Biochemist: The target is a DUF2019 domain-containing protein from Aurantimonadaceae, possibly just one domain of it.

Target sequence: MSSLSLKHLDSATVEELLEDYIRVSLRQHDFSLDGDFHAFNATVPRQIALEAELKRRDGDQRRALLRLFDHPKMQVQLNAARATRSAAPEASRRKLQEIAESRYYPMAADAGMSLHAWDQGIWKPD

Starting antibody Fv, numbered sequentially along each chain: VH: QVQLQQSGPELVKPGASVKISCKASGYTFTEEFMNWVKQRPGQGLEWIGRINPENGITNYSEKFKGKATLTADKSSSTAYMHLSSLTSVDSAVYFCARSGSEGLLFPVLAYWGQGTSVTVSS VL: DILLTQSPAILSVSPGERVSLSCRASQSTLGDLHWYQQRTNGSPRPLIKYQKTLDSGIPSRFSGSGSGTDFTLNINSVESEDIADYFCQQLLFGLRTFGAGTKLELK

A model of the two together, with the target as the first chain:
């Protein structure tokens, strides 16, 4: 199945959005381990668009990303944990702490930075 | 076709240890958690823990910390569970089971081994 | 820790009966309650995922419902091949928990 069109995310089911979110995150996982930050950054607009569409859905369907907290790929876990900070702050914080303590770099460092930004008010709930 | 082939039955004395193997085929071993589950005769299922074969990170049920140790060998696509200080309550069938990562299957244990019977005889 | 309480422990039925099996969770979670079937001498297999979504190849006589802490597995018209143990399972905060199971048996 091809990736969802960015212009037509509003017609996708939540399940289709989650599946595309996983696909984006899997590419990011490989790029992160390879240190290919240009390729990683090229995927970020799609990630942001998927999160925005989930937020727009009734009841703020970013909460559906909680299902990804136990995905075997660390980048999937990390993306989901950050994306749920507003919709599920206690679960999100606990997961970010787990990732930061895992010592699985670079994702552990990214989780630690996310917690720091949260604690310092640099990142703010939306 | 995903297959999980477990090692054969074990008959052991109290206080001994056992190491059960689970050889995986039909998928990329490092891409999926491997889980272990205990089932005593006539009883339900107890989750023991899981290992991520890519990085060796483990999560254990509190009940099995100190009892079970999970490892994985990437080169042979084999997961292992070591059970220590065996007593009669450790007599059970032990399964390895793979969670999925395609779509939304990862919280479900989609593929199971055939089970390994461990009998601790006095 | 999450506790899953299944009831009844044993359910005796005749073919064609409609049955409901209960699973109660000690904590509420979003979309993470699943059901497994285990036939005699077999390994467990997934039946229903995320409260109500049938796994691939599962007959439509099976259905699931529930939210919050209370979940139900229904079999619309029991067939002899449905005689098995049924387990609910929850994954919450990295901890996977099974219920004690319901044994479905013939009268």
């Amino acid at each position: 199945m091809s990736s969802l069109s960015l212009k037509h995310l509003d017609s996708a089911t939540v399940e289709e959005l989650l599946e595309d979110y996983i696909r984006v995150s899997l590419r990011q996982h490989d790029f992160s381990l390879d240190g290919d930050f240009h390729a990683f950054n090229a995927t970020v607009p799609r990630q942001i668009a998927l999160e925005a569409e989930l937020k727009r859905r009734d009841g703020d369907q970013r909460r559906a990303l909680l299902r990804l907290f136990d995905h075997p790929k660390m980048q999937v876990q990390l993306n989901a944990a950050r994306a749920t900070r507003s919709a599920a702050p206690e679960a999100s914080r606990r997961k970010l702490q787990e990732i930061a303590e895992s010592r699985y770099y670079p994702m552990a460092a990214d989780a630690g930075m996310s917690l720091h930004a949260w604690d310092q008010g640099i990142w703010k709930p939306d | 076709q995903v297959q999980l082939q477990q090692s054969g039955p074990e008959l052991v004395k109290p206080g001994a240890s056992v190491k059960i193997s689970c050889k995986a085929s039909g998928y990329t071993f490092t891409e999926e958690f491997m889980n272990w589950v205990k089932q005593r005769p006539g009883q339900g299922l107890e989750w023991i823990g899981r290992i991520n074969p890519e990085n060796g990170i483990t999560n254990y049920s509190e009940k099995f910390k100190g009892k079970a140790t999970l490892t994985a060998d990437k080169s042979s696509s084999t997961a292992y569970m070591h059970l220590s200080s065996l007593t009669s309550v450790d007599s059970a069938v032990y399964f390895c089971a793979r969670s999925g990562s395609e779509g939304l299957l990862f919280p479900v244990l989609a593929y199971w081994g055939q089970g390994t019977s461990v009998t601790v005889s006095s | 820790d999450i506790l899953l309480t299944q009831s009844p422990a044993i359910l005796s039925v005749s073919p064609g009966e409609r049955v409901s099996l209960s699973c109660r969770a000690s904590q509420s979670t979003l979309g993470d309650l699943h059901w497994y079937q285990q036939r005699t001498n077999g390994s467990p297999r997934p039946l229903i995922k995320y409260q109500k979504t049938l796994d691939s190849g599962i007959p439509s006589r099976f259905s699931g419902s529930g939210s919050g802490t209370d979940f139900t597995l229904n079999i619309n018209s029991v067939e002899s091949e449905d005689i098995a143990d049924y387990f609910c399972q929850q994954l919450l905060f990295g901890l996977r928990t099974f219920g004690a199971g319901t044994k479905l048996e013939l009268k």

Where does the antibody sit?

Structural biologist: Over the target's D70–K73 loop, with the helix bearing E15, L18, E19 and I22 nearby. Every structure, gain, loss and neutral result here is a computational estimate, not a measurement.

Biochemist: The first trial is heavy-chain F33Y plus light-chain L30I+Q51A. F33 packs on target H71 and P72, L30 on R63 and L66, and Q51 has no steady contact. Is this likely to strengthen binding?

Structural biologist: Yes, likely. Y33 keeps the ring contacts, adds D70, and hydrogen-bonds to Q77 and the H71 backbone. I30 packs and makes a backbone hydrogen bond at R67, while A51 makes no steady contact. The new hydroxyl plausibly helps, though no substitution is isolated. This becomes the template, our running best.

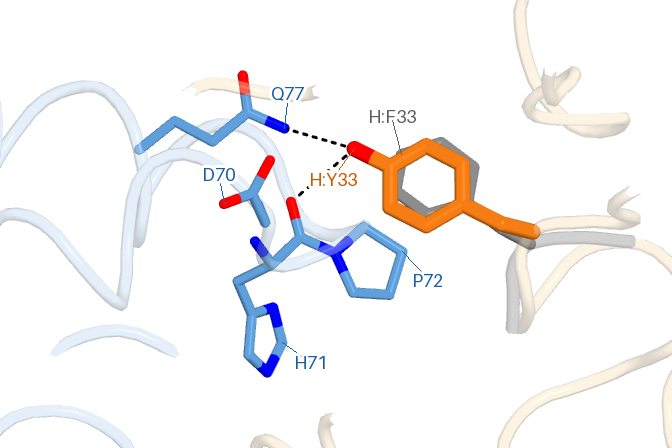
Heavy-chain F33Y beside target D70, H71, P72 and Q77, with the old side chain gray, the new orange and target residues blue. In every panel, a dashed line is a polar contact in that particular model; the discussion ignores those that don't recur across predictions.

Biochemist: Light-chain L95 only grazes target D70. Does L95F improve or worsen binding?

Structural biologist: It is predicted to worsen it. Phenylalanine also just grazes D70, so the contacts don't explain the loss. Leucine stays.

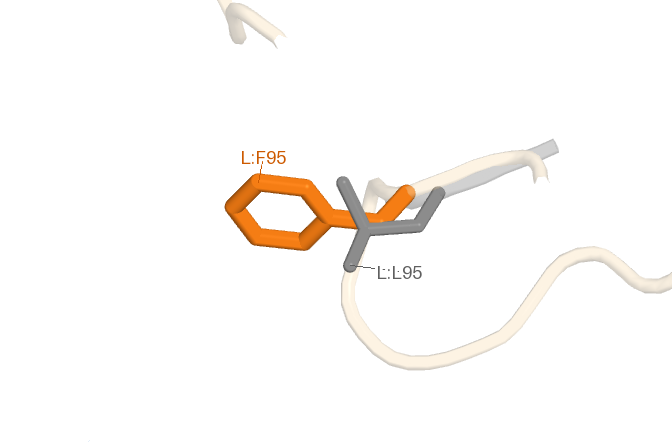
Light-chain L95F, with no target residue close enough to draw.

Biochemist: Consider heavy-chain Y33T+G103I plus light-chain L91N. Y33 grips the target loop, G103 has no steady contact, and L91 packs on D70. Is that an improvement?

Structural biologist: No, a large predicted regression, with no reliable docking. Threonine lacks tyrosine's ring and reach, a plausible cause, but either companion could contribute.

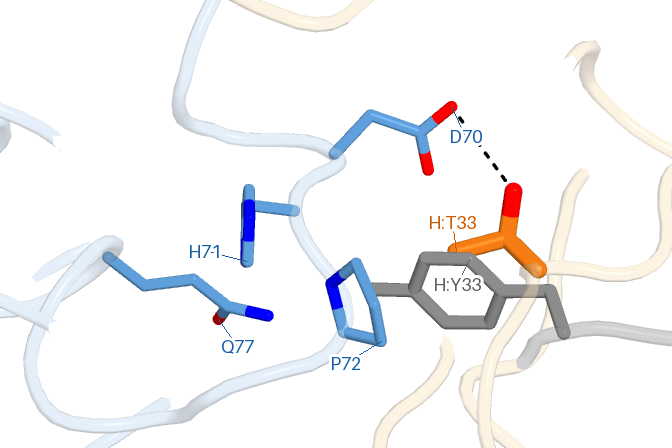
Heavy-chain Y33T beside target D70, H71, P72 and Q77.

Biochemist: Heavy-chain E54 brushes target Y104, and the backbone of light-chain G94 hydrogen-bonds to D70. Are E54V and G94K together likely to strengthen binding?

Structural biologist: No, they probably weaken it greatly, and the antibody's placement becomes uncertain. Valine removes an acid near target K73, and lysine may not fit where glycine does. I can't separate the two.

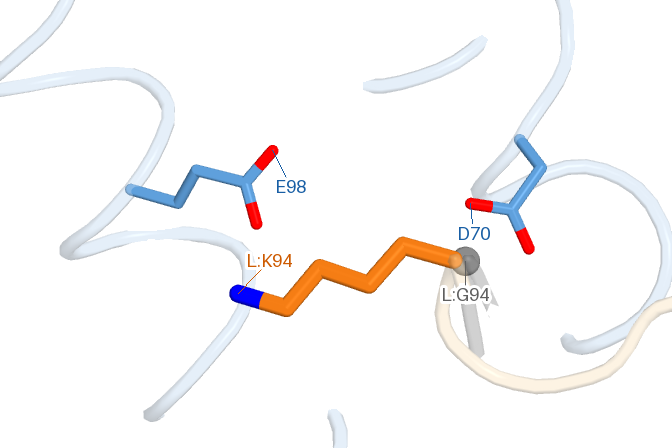
Light-chain G94K with target D70 and E98.

Biochemist: Heavy-chain R50 salt-bridges to target D70, and light-chain I30 contacts R67. How does R50H plus I30E affect binding?

Structural biologist: It is predicted to be far worse, with no dependable bound arrangement. Histidine is shorter and mostly uncharged, so it probably loses the salt bridge, though I30E may also hurt.

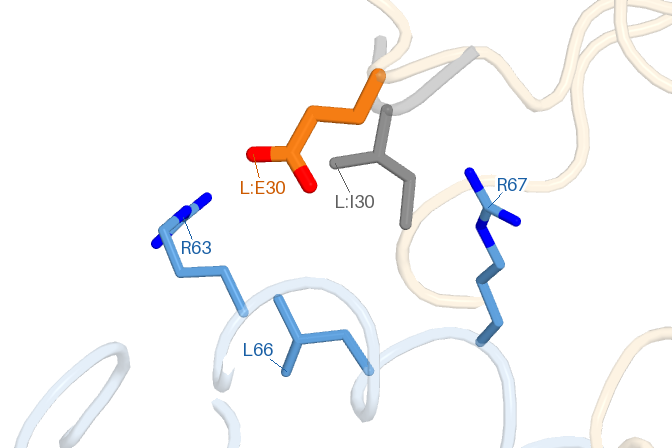
Light-chain I30E, laid onto the earlier design's pose, with target R63, L66 and R67.

Biochemist: Back at light-chain L95, which grazes target D70, is L95I an improvement?

Structural biologist: No, predicted binding is neither better nor worse. Isoleucine makes no steady contact, but there was little to lose. The template is unchanged.

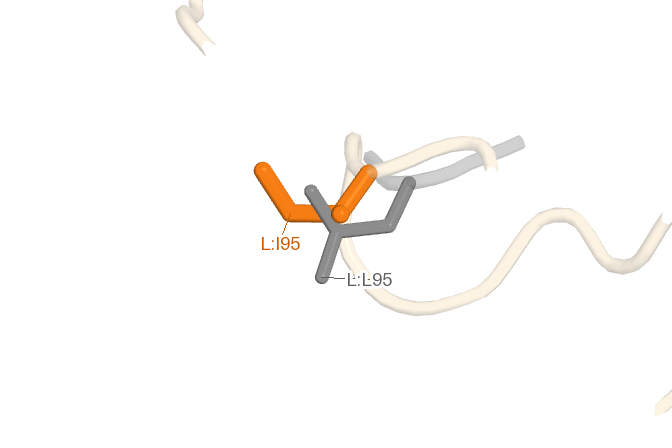
Light-chain L95I, with no target residue within drawing range.

Biochemist: Heavy-chain E31 lightly touches target P72 and K73. Is E31D likely to strengthen binding?

Structural biologist: Yes, likely. D31 packs on K73 and forms a salt bridge with it, while heavy-chain E54 gains a hydrogen bond to H29 and packing on Y104. The charge is unchanged, so the shorter side chain presumably positions it better. D31 joins the template.

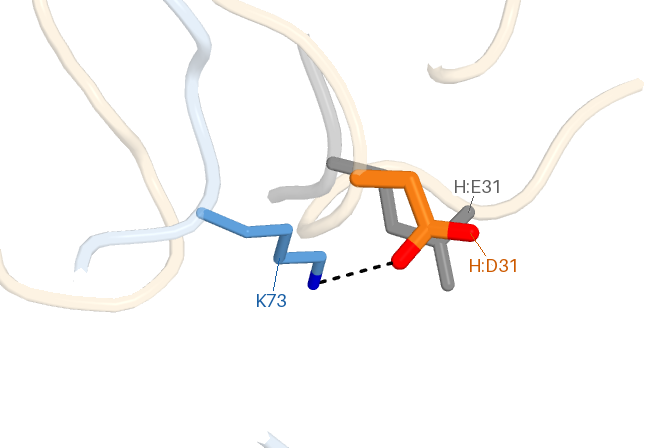
Heavy-chain E31D beside target K73.

Biochemist: Now heavy-chain D31E plus light-chain F93I. D31 pairs with target K73, while F93 packs on F69 and A91 and hydrogen-bonds to D70 through its backbone. Better or worse?

Structural biologist: Much worse, by prediction. E31 loses the salt bridge, and I93 keeps the packing but loses the hydrogen bond. Heavy-chain Y33 and E54 also give up bonds to the D70 backbone and H29. The reversal fits the preference for aspartate, but isoleucine may add to the damage.

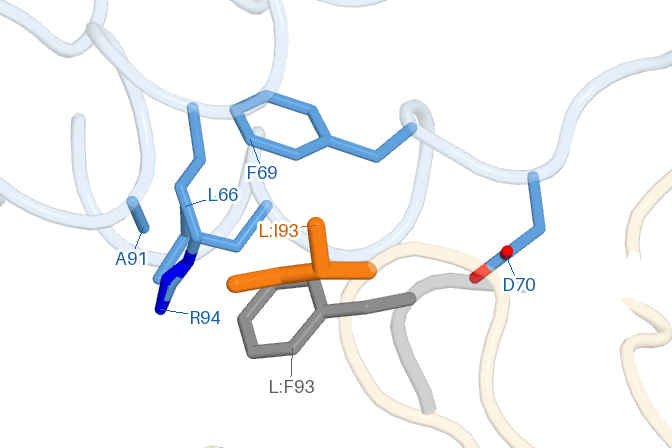
Light-chain F93I with target L66, F69, D70, A91 and R94.

Biochemist: In the light chain, I30 now skims target R67, L91 packs on D70, and G94 hydrogen-bonds to D70. Is I30F+L91D+G94M an improvement?

Structural biologist: No, a large predicted regression. F30 has no steady contact, D91 puts a negative charge beside D70, and M94 packs there without the backbone bond. Heavy-chain L105 also loses L18 and I22. Repulsion and the lost bond are both plausible causes.

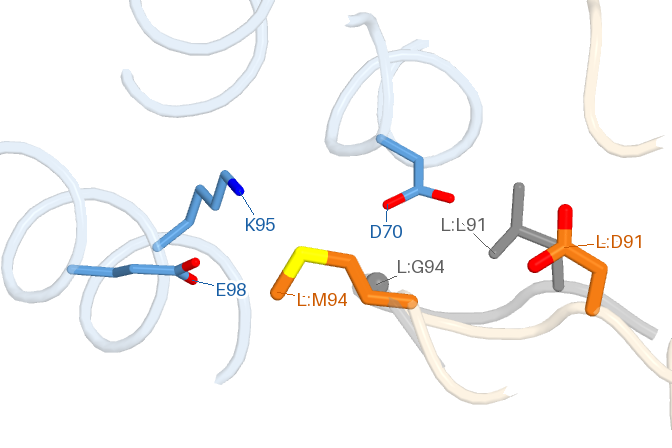
Light-chain G94M+L91D with target D70, K95 and E98.

Biochemist: Heavy-chain E32 grazes target P72, and the G103 backbone now hydrogen-bonds to H71. Is E32Y+G103P likely to strengthen binding?

Structural biologist: Yes, likely. Y32 still only grazes P72, but P103 packs on E19 and I22, and neighboring L104 gains E15, L18 and E19. Proline may stiffen CDR-H3 against that helix, offsetting the lost H71 bond and Y33's lost contacts with D70. Both substitutions carry forward, their shares unresolved.

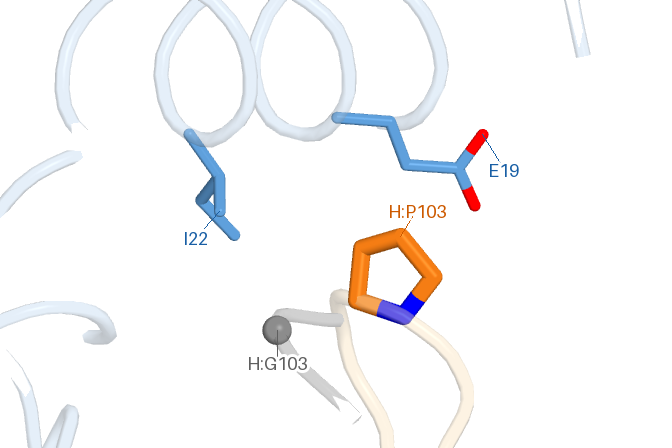
Heavy-chain G103P with target E19 and I22, the old binder laid onto the new pose.

Biochemist: What about heavy-chain S99G plus light-chain L92E+F93M? S99 has no steady contact, L92 brushes target D70, and F93 contacts F69, A91 and D70. Does binding improve or worsen?

Structural biologist: It is predicted to improve. M93 keeps F69 and the backbone bond to D70, while G99 and E92 add no contacts. Heavy-chain Y33 regains D70, and F106 gains packing on P72. The benefit may be indirect, through how the loops settle. All three enter the template.

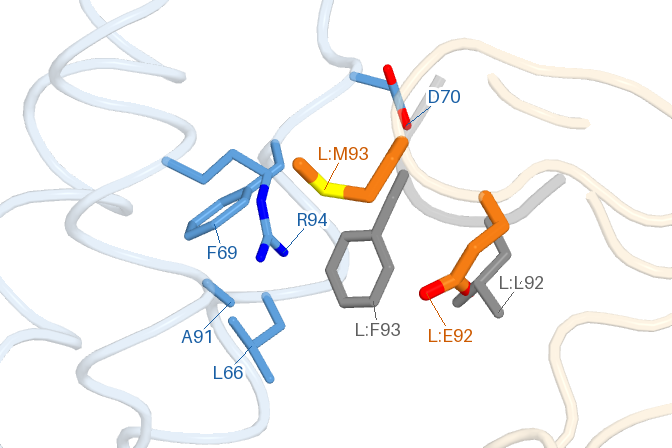
Light-chain F93M+L92E with target L66, F69, D70, A91 and R94.

Biochemist: Heavy-chain L104 packs on target E15, L18, E19 and I22. Is L104T an improvement?

Structural biologist: No, a large predicted regression. Threonine hydrogen-bonds to E15 but loses the packing. As the only substitution, it suggests that one polar bond cannot replace leucine's broad nonpolar contact.

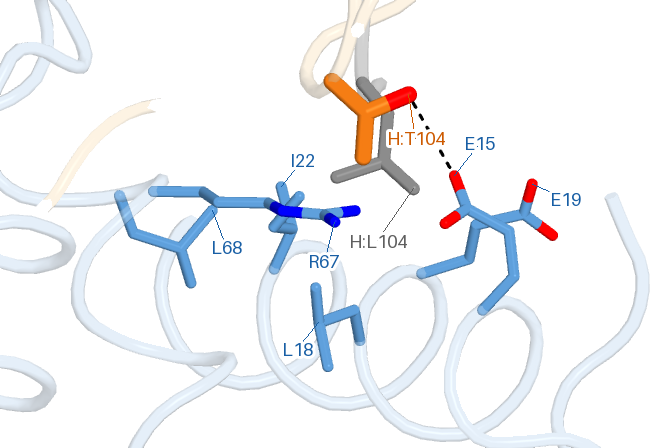
Heavy-chain L104T with target E15, L18, E19, I22, R67 and L68.

Biochemist: In this template, light-chain L95 has no steady target contact. Is L95I likely to strengthen binding here?

Structural biologist: No, probably neutral. Isoleucine doesn't engage the target either, so leucine stays.

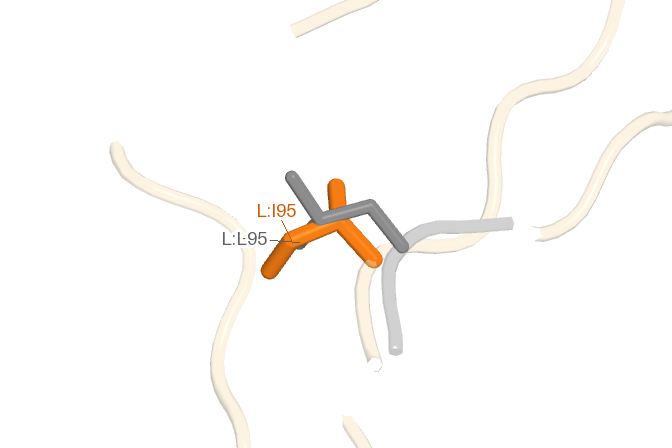
Light-chain L95I, with no target residue near enough to show.

Biochemist: Light-chain E92 brushes target D70, and G94 retains its backbone bond there. Does E92K+G94F improve or worsen binding?

Structural biologist: It is predicted to worsen it. K92 makes no steady contact and F94 only grazes D70. Light-chain Y50, L91 and M93 lose their packing on R67, D70 and F69, respectively. The bulky ring may displace the loop, although the charge reversal could contribute.

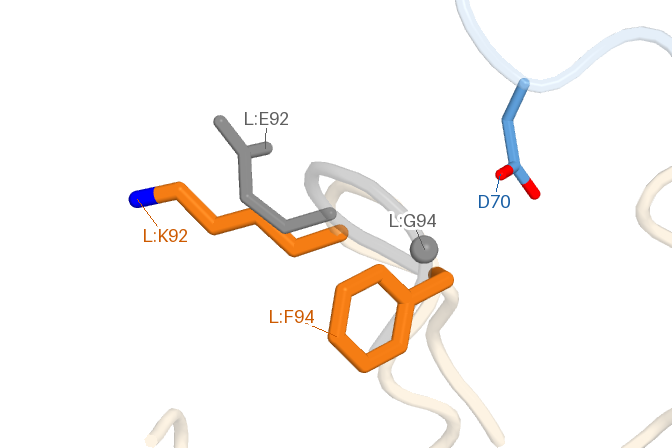
Light-chain G94F+E92K beside target D70.

Biochemist: Which design is best overall?

Structural biologist: The template with heavy-chain E31D+E32Y+F33Y+S99G+G103P and light-chain L30I+Q51A+L92E+F93M. It is predicted to bind far better than the start, with a confidently modelled interface.

Final sequence: VH: QVQLQQSGPELVKPGASVKISCKASGYTFTDYYMNWVKQRPGQGLEWIGRINPENGITNYSEKFKGKATLTADKSSSTAYMHLSSLTSVDSAVYFCARGGSEPLLFPVLAYWGQGTSVTVSS VL: DILLTQSPAILSVSPGERVSLSCRASQSTIGDLHWYQQRTNGSPRPLIKYAKTLDSGIPSRFSGSGSGTDFTLNINSVESEDIADYFCQQLEMGLRTFGAGTKLELK

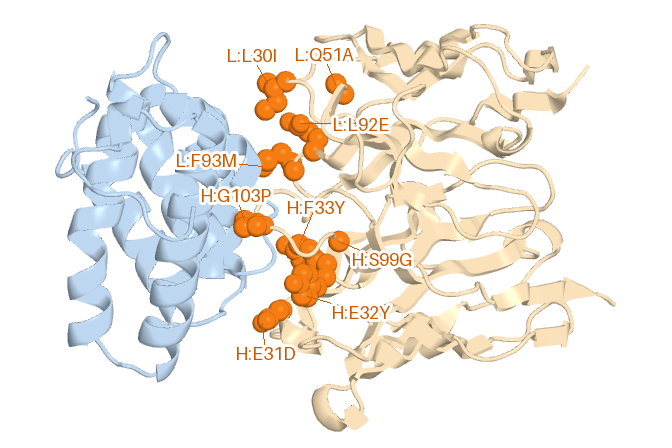
The final complex, with the target pale blue, the binder pale orange and side chains that differ from the start as orange spheres.

Biochemist: So what does this target want from a binder?

Structural biologist: The predictions favor surrounding its D70–K73 loop. On the heavy chain, that means tyrosine at 33 for packing and hydrogen bonds, another aromatic at 106, arginine at 50 for D70, and acids at 31 and 54 for K73, with aspartate preferred at 31. Proline at 103 and leucine at 104 cover the target helix around I22.

On the light chain, they favor tyrosine at 50 against R67, leucine at 91 against D70, and methionine at 93 and glycine at 94 with their backbones bonded to D70.

They argue against threonine at heavy-chain 104 and phenylalanine at light-chain 95. Less certainly, since these substitutions always came with others, they disfavor shortening heavy-chain Y33 or R50, putting an acid at light-chain 91, or replacing light-chain G94 with a large side chain.